# Fitting a nanobody to a plasmid stabilization protein

The site on this plasmid stabilization protein posed a problem of mixed chemistry. Its helices and neighboring strand set hydrophobic side chains among charged ones, and covering such a surface means displacing water from both.

Target sequence: MNTKTYRLTLTAEMHLKKAVRDTKERWGIAQARQYSAALLAGFQHIAENHEGFNSPHRDDLATGTGFLIHLVEHRYIAFQPYDKDTIIIIGIFHESMDMPNRLKELQHMTMHEIATIQRES

Starting nanobody: QVQLVESGGGLVQPGGSLRLSCAASRSIGRFLTMGWYRQAPGKERESVASHFLDFEPEYADSVKGRFTISRDNAKNTVYLQMNSLKPEDTAVYYCTTASRSIGRTSWGQGTQVTVSS

The two are predicted to dock like this:
């Protein structure tokens, strides 16, 4: 049994819904369904394996934010360890987006949303 | 931790109906995905029905038109309505879900469905 898991901030959920909806509009429902399954599997993969990642350094994208970045299905997945078994998915961005500005905006929202998650726990 | 408990299985005659339930142990917020899987003896677990966000549900070809997946977010419960049951539907049925708050859940014990004359 694997105890590793992920949680999404409200902002990350909105990003996921938009990414999948955009894929549906551009490529149809079948592609969107496959894509959504791959993203969720990717979140679980990150939850289980992130401590062993030897990913390229991304200071230009994540410096000063405390976020970690991993690429899944043409999306940058921004996440943060929460406890020994849980990561928090904080943002999902198309690989062509202006990541530095998006990460800075996300930083302020994430602090609030993580505090909300802690209170719900 | 959140646990999912499947229920509603039983013995039923061909052509009968059953409604399976999958209840979460506490509120888990809005479901991101829901799925029902089944495993017959000696076979691998297979997907029966799935639903992601506000997309249309998807079903295995063998159950299309007979099974319907649904949910009640207020009760933290996912359902599988099974009509026109056939002996080939005999299996242990499992649910899985993911939500914003808990990620994907582990497999539970499942609920046995037996379709026999």
């Amino acid at each position: 049994m694997n105890t590793k898991t992920y949680r999404l901030t409200l902002t990350a959920e909105m990003h996921l819904k938009k990414a999948v909806r955009d894929t549906k509009e551009r490529w149809g429902i079948a592609q969107a369904r496959q894509y959504s399954a791959a993203l969720l599997a990717g979140f679980q993969h990150i939850a289980e394996n992130h401590e062993g990642f030897n990913s390229p350094h991304r200071d230009d994208l994540a410096t000063g934010t405390g976020f970690l970045i991993h690429l899944v299905e043409h999306r940058y997945i921004a996440f943060q360890p929460y406890d020994k078994d849980t990561i928090i998915i904080i943002g999902i961005f198309h690989e062509s987006m202006d990541m530095p500005n998006r990460l800075k905006e996300l930083q302020h929202m994430t602090m609030h949303e993580i505090a909300t998650i802690q209170r719900e726990s | 931790q959140v646990q999912l408990v499947e229920s509603g299985g039983g013995l039923v005659q061909p052509g009968g109906s059953l409604r399976l339930s999958c209840a979460a142990s506490r509120s888990i917020g809005r479901f991101l995905t829901m799925g029902w899987y089944r495993q017959a003896p000696g076979k691998e677990r297979e997907s029966v029905a799935s639903h992601f966000l506000d997309f249309e549900p998807e079903y295995a070809d063998s159950v299309k038109g007979r099974f319907t997946i649904s949910r009640d977010n207020a009760k933290n419960t996912v359902y599988l309505q099974m009509n026109s049951l056939k002996p080939e539907d005999t299996a242990v049925y499992y649910c899985t879900t993911a939500s914003r708050s808990i990620g994907r859940t582990s497999w539970g014990q499942g609920t046995q469905v037996t379709v026999s004359s």

Residues are numbered sequentially along each chain, not by an antibody scheme. All structures were predicted, and every outcome came from comparing computed interfaces, not from measurement. Each variant was made from the best design so far, called the parent.

## 1. Arg30Tyr and Phe55Ala

Carrying Arg30Tyr in CDR1 and Phe55Ala in CDR2, the binder was predicted to attach less firmly. Neither design could be placed reliably on the target, so contacts offered no explanation. The starting nanobody remained the parent.

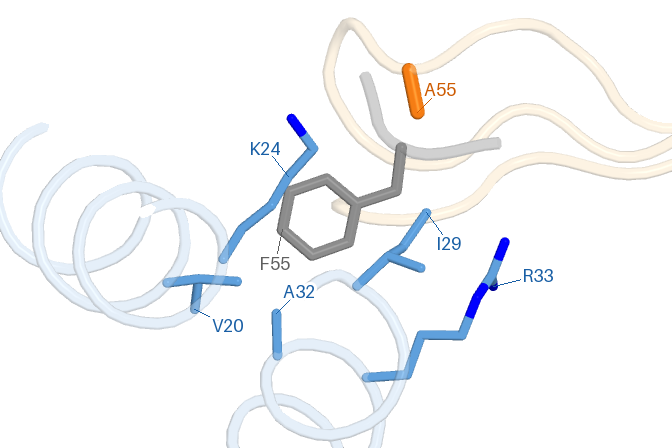
Phe55Ala, with the old side chain gray, the new orange, and target Val20, Lys24, Ile29, Ala32 and Arg33 blue. Only one of the repeated predictions is pictured each time, with dashes for its possible hydrogen bonds; a bond that most other predictions lack is treated as absent in the text.

## 2. Leu53Glu and Phe55Leu

Consider Leu53Glu and Phe55Leu in CDR2. They helped predicted binding and were kept. A defined complex emerged, with Leu55 nestled against target Val20, Lys24, Ile29, Ala32 and Arg33, where aliphatic groups and the hydrocarbon stems of basic residues plausibly suited leucine. Glu53 formed a salt bridge with target Lys17 but lay near the like-charged Glu13.

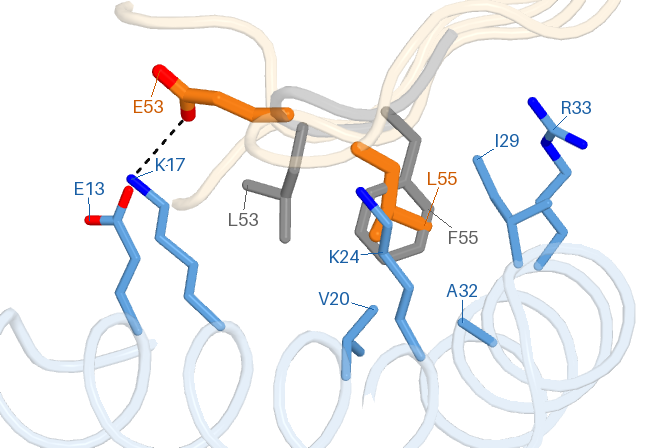
Leu53Glu and Phe55Leu amid target residues including Glu13, Lys17, Val20 and Ile29.

## 3. Arg30Ser

Introduced into CDR1, Arg30Ser improved the computed affinity and was retained. Arginine had stood close to target Lys17, whereas serine only grazed Glu13. Relief of charge repulsion probably outweighed a lost hydrogen bond from the binder's Gly103 backbone to target Tyr6.

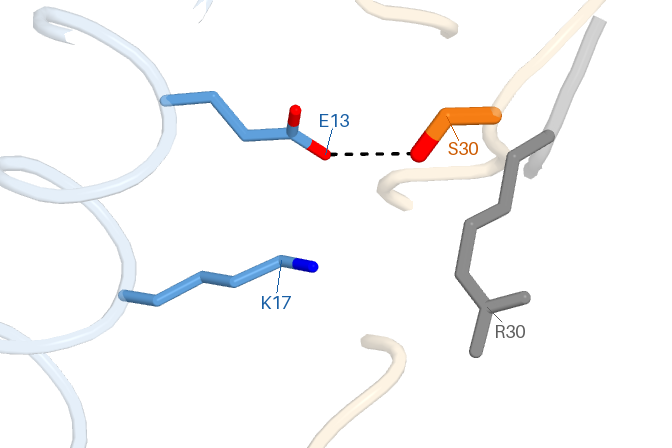
Arg30Ser beside target Glu13 and Lys17.

## 4. Phe52Ile, Ala98Ile, Ser101Asn and Ile102Phe

In the variant combining Phe52Ile, Ala98Ile, Ser101Asn and Ile102Phe, the modelled hold was stronger, and all were carried forward. In CDR2, Ile52 met target Arg33, giving up phenylalanine's contacts with Leu16, Val20, Ser36 and Leu40. In CDR3, Ile98 reached target Leu40, where alanine had only brushed Tyr6. Asn101 preserved a backbone hydrogen bond to target Arg7, while Phe102 lost one to Thr5. No swap could be credited alone.

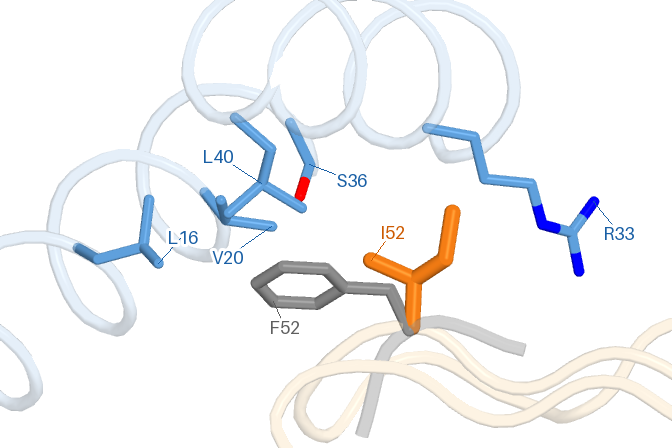
Phe52Ile with target Leu16, Val20, Arg33, Ser36 and Leu40.

## 5. Thr33Leu

With Thr33Leu in CDR1, the binder was expected to attach more firmly, and it became the parent. Threonine had scarcely reached target Leu40, but leucine rested against it, and binder Ile52 gained contact with target Ser36, Ala37 and Leu40. A fuller hydrophobic cluster was the likely benefit.

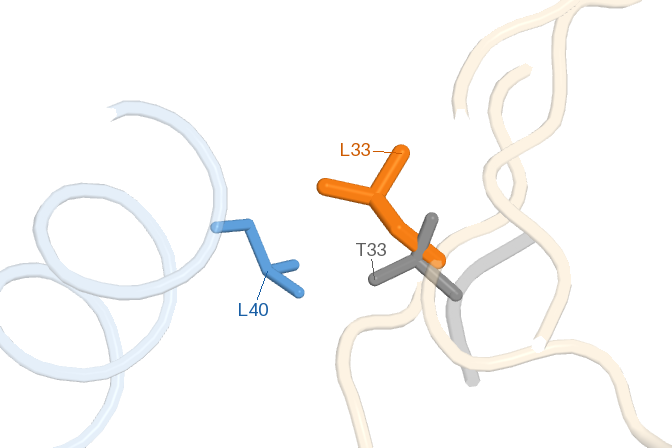
Thr33Leu beside target Leu40.

## 6. Asp54Asn, Leu55Lys, Glu56Leu and Asn101Ser

Take Asp54Asn, Leu55Lys, Glu56Leu and Asn101Ser together. They badly hurt predicted binding and were discarded. The binder shifted, losing Asp54's salt bridge to target Lys17, Leu55's packing, and Glu56's contacts with target Ile29 and Arg33. Residue 101 left target Arg7 and merely skimmed His45.

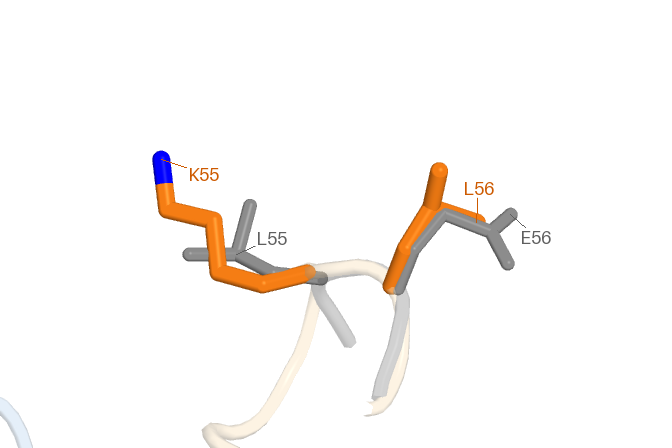
Leu55Lys and Glu56Leu, with the parent laid onto the new pose and no target residue near enough to draw.

## 7. Arg100Glu

Placed in CDR3, Arg100Glu severely compromised the computed affinity. Arginine had lain along target Leu8, Leu10 and Glu13, pairing backbones with Leu8 and forming a salt bridge with Glu13. Charge reversal presumably turned attraction into repulsion, and no dependable placement remained.

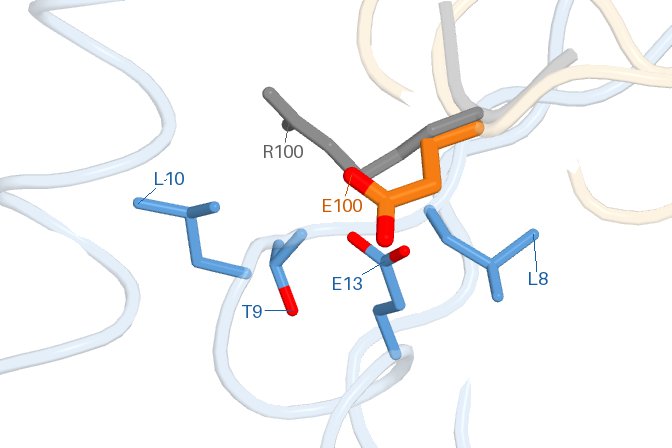
Arg100Glu overlaid on the parent's pose, with target Leu8, Thr9, Leu10 and Glu13.

## 8. Ser30His, Leu55Gln, Glu56Ile and Arg100Glu

In the variant bearing Ser30His, Leu55Gln, Glu56Ile and Arg100Glu, the predicted hold was far weaker and the pose uncertain. Ser30's hydrogen bond to target Glu13 and the CDR2 packing were at stake, but Arg100Glu had been very damaging alone, so the other swaps could not be judged.

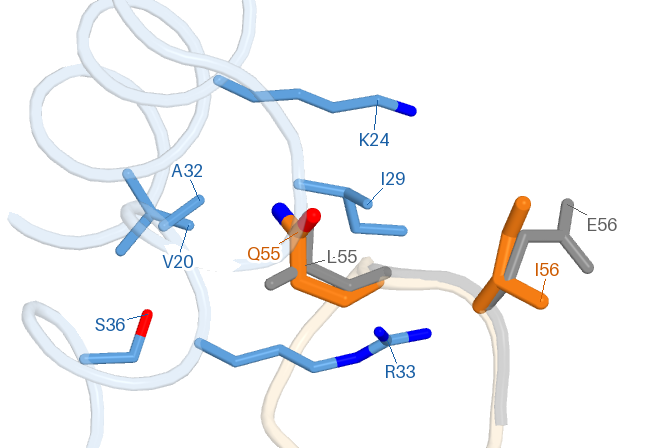
Leu55Gln and Glu56Ile overlaid on the parent's pose, near target Val20, Ile29 and Arg33.

## 9. Arg100His

Carrying Arg100His, the binder was predicted to attach far less firmly. Histidine kept the backbone pairing with target Leu8 and similar packing, but offered Glu13 a hydrogen bond in place of a salt bridge. This suggested that positive charge mattered, although binder Asn101 and Phe102 also lost contacts.

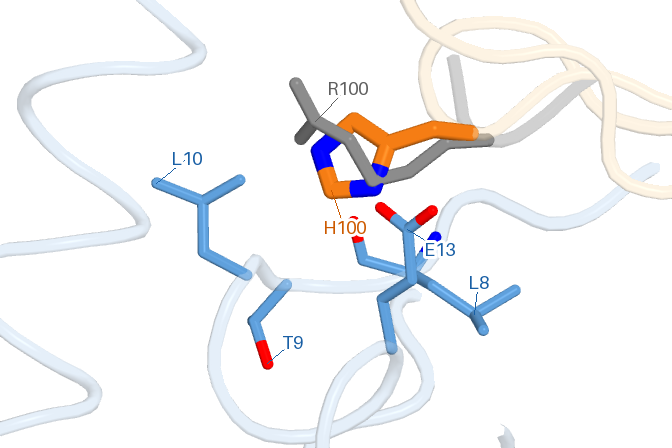
Arg100His with target Leu8, Thr9, Leu10 and Glu13.

## 10. Glu56Gln and Phe102Gly

Consider Glu56Gln with Phe102Gly. The pair greatly harmed modelled binding and left the complex unresolved. Glu56 had touched target Ile29 and bonded through its backbone to Arg33, while Phe102's backbone had bonded to target Thr5. Lost charge or glycine's flexibility may have unsettled these loops.

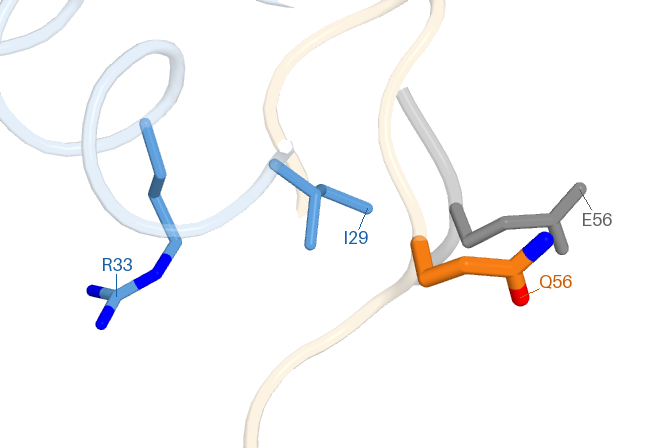
Glu56Gln beside target Ile29 and Arg33.

## 11. Leu55Thr and Glu58Tyr

Introduced into CDR2, Leu55Thr and Glu58Tyr sharply reduced the predicted affinity, leaving no trustworthy pose. Threonine offered less hydrocarbon to the patch around target Ile29, and tyrosine could not reproduce Glu58's salt bridge with target Arg33. Either could have been responsible.

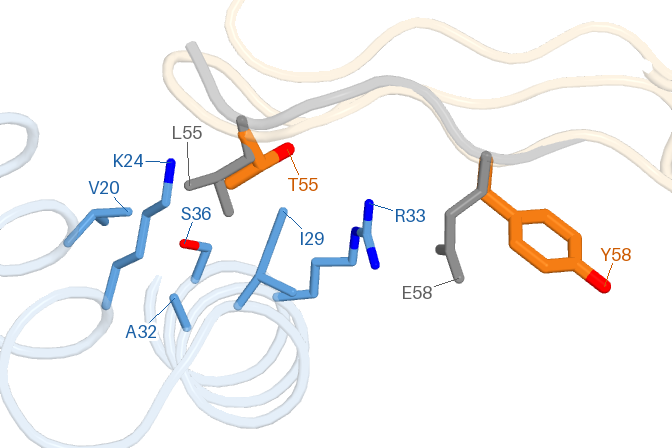
Leu55Thr and Glu58Tyr overlaid on the parent's pose, near target Ile29, Ala32 and Arg33.

## 12. Leu33Ile and Leu55Lys

In the Leu33Ile and Leu55Lys variant, the computed hold was much weaker, and the binder could not be positioned reliably. Lysine probably suited Leu55's largely nonpolar seat poorly, though altered branching at binder position 33 might also have disturbed contact with target Leu40.

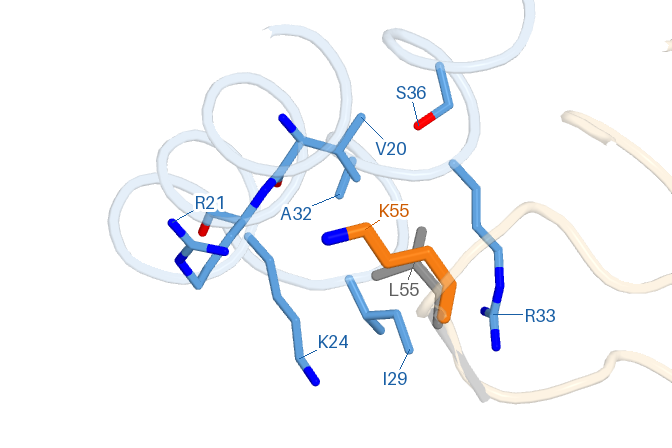
Leu55Lys overlaid on the parent's pose, near target Val20, Lys24, Ile29 and Arg33.

## 13. Glu53Leu and Leu55Val

With Glu53Leu and Leu55Val, the binder was expected to attach more firmly, and it replaced variant 5 as parent. The restored Leu53 lay against target Leu16 and Ser36, and the smaller Val55 against Ala32 and Arg33. Binder positions 53 and 54 lost their salt bridges to target Lys17, but target Lys24 gained a hydrogen bond from Asp54's backbone and a salt bridge from Glu56. The loop had apparently found a better overall fit.

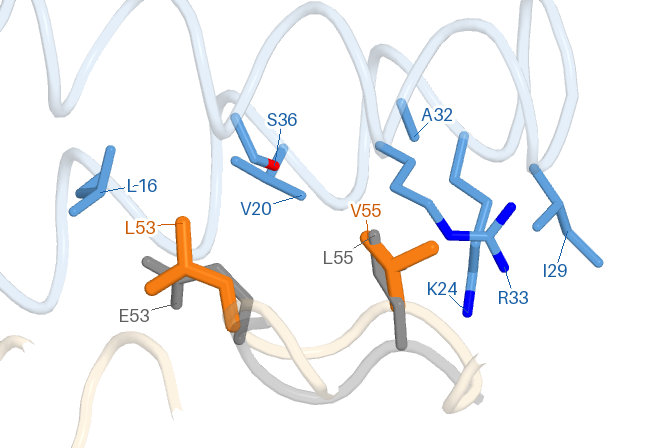
Glu53Leu and Leu55Val near target Leu16, Lys24, Ala32, Arg33 and Ser36.

## 14. Met34Thr and Val55Leu

Take Met34Thr with Val55Leu. Predicted binding stayed about the same, and the parent stood. Neither residue at CDR1 position 34 made lasting target contact. Leu55 regained target Val20, Lys24 and Ile29, but binder Leu33 lost its packing against target Leu40, suggesting offsetting changes.

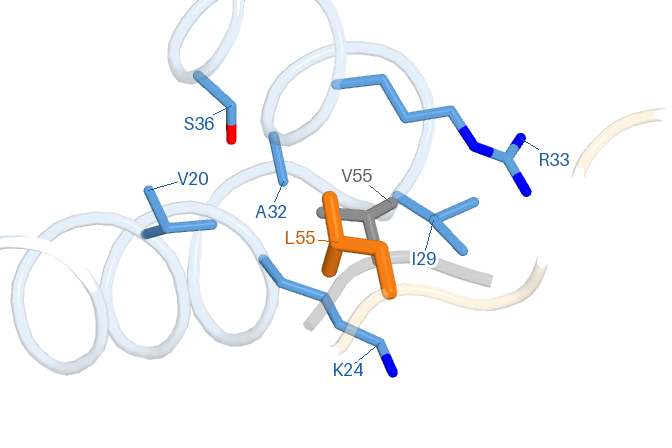
Val55Leu near target Val20, Lys24, Ile29 and Arg33.

## 15. Leu32Ser and Glu56Gly

Introduced together, Leu32Ser and Glu56Gly severely compromised the modelled affinity and left the pose in doubt. Leu32 in CDR1 had leaned on target Glu13 and Leu40, while Glu56 had engaged target Lys24, Ile29 and Arg33. The shorter replacements probably sacrificed both packing and charge pairing.

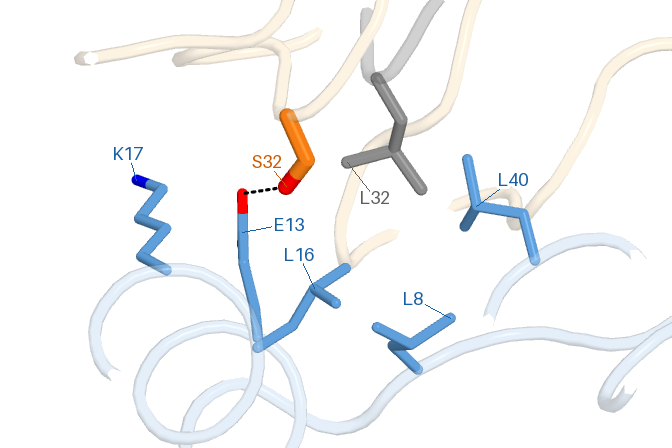
Leu32Ser near target Leu8, Glu13, Leu16 and Leu40.

## 16. Ile28Leu

In the Ile28Leu variant, the predicted hold was weaker. This CDR1 position made no persistent target contact before or after, so local contacts did not explain the result. Farther away, binder Arg104 lost its contacts with target Asn2 and Gln44.

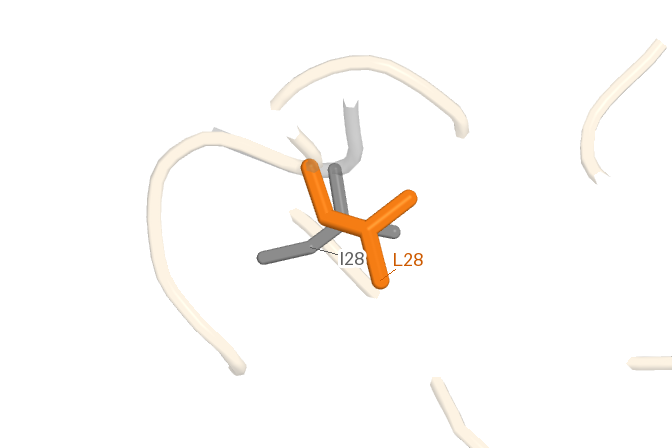
Ile28Leu, with no target residue near enough to draw.

## 17. Leu33Trp and Gly103Asp

Carrying Leu33Trp and Gly103Asp, the binder was predicted to attach less firmly. Despite its bulk, tryptophan made only glancing contact with target Leu40. Gly103 in CDR3 had paired backbones with target Tyr6, whereas aspartate just brushed Thr5, perhaps because a side chain hindered close approach to the strand.

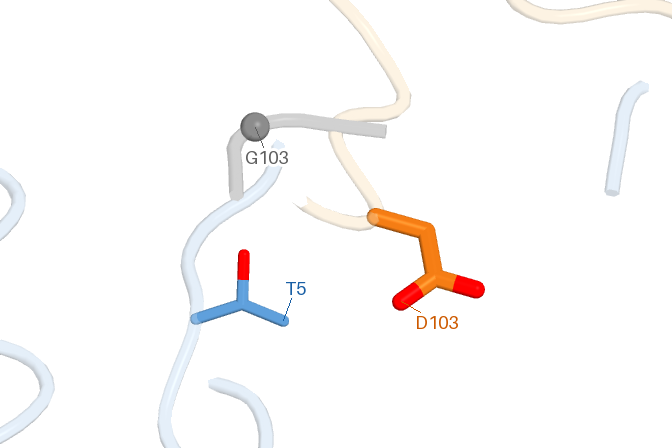
Gly103Asp near target Thr5, with the parent laid onto the new pose.

## 18. Leu32Ile and Asp54Leu

Consider Leu32Ile and Asp54Leu. Together they hurt computed binding. Ile32 kept target Leu40 but exchanged Glu13 for Leu8. Leu54 retained the backbone bond to target Lys24 and added contact with Arg21. Removing an acid near these basic residues may have cost more than the new packing returned.

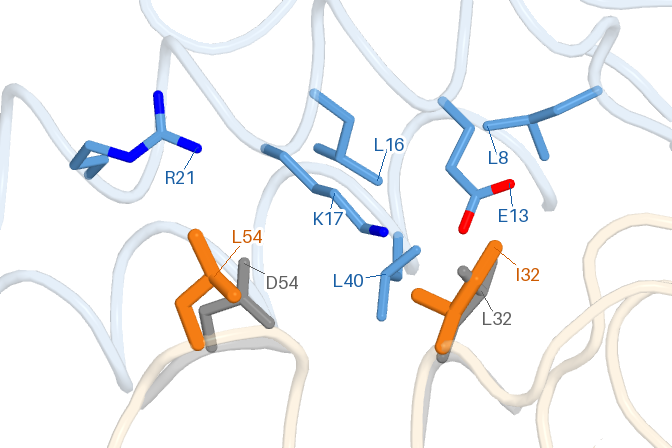
Leu32Ile and Asp54Leu near target Leu8, Glu13, Arg21 and Leu40.

## What the target favored

Variant 13 was the best design, with far better predicted binding than the start. It carried Arg30Ser, Thr33Leu, Phe52Ile, Phe55Val, Ala98Ile, Ser101Asn and Ile102Phe.

Final sequence: QVQLVESGGGLVQPGGSLRLSCAASRSIGSFLLMGWYRQAPGKERESVASHILDVEPEYADSVKGRFTISRDNAKNTVYLQMNSLKPEDTAVYYCTTISRNFGRTSWGQGTQVTVSS

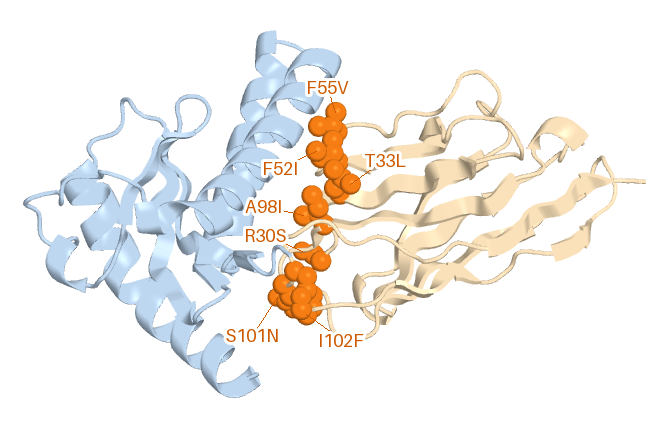
The final complex, with the target pale blue, the binder pale orange, and side chains differing from the start as orange spheres.

The predictions favored aliphatic side chains against the helices. Binder Leu32, Leu33, Ile52 and Ile98 gathered around target Leu40, Leu53 met target Leu16, and valine or leucine at binder position 55 covered target Ala32 and Arg33. They also favored complementary charges, most clearly binder Arg100 opposite target Glu13, with Glu56 and Glu58 facing target Lys24 and Arg33. Along the strand, the backbones of binder Arg100 and Gly103 paired with target Leu8 and Tyr6.

Single swaps argued for serine over arginine at binder position 30 and against replacing Arg100 or Ile28. Combined swaps argued, less conclusively, against polar or charged residues at position 55, tryptophan at 33, a side chain at 103, and removal of the acids at 54, 56 and 58.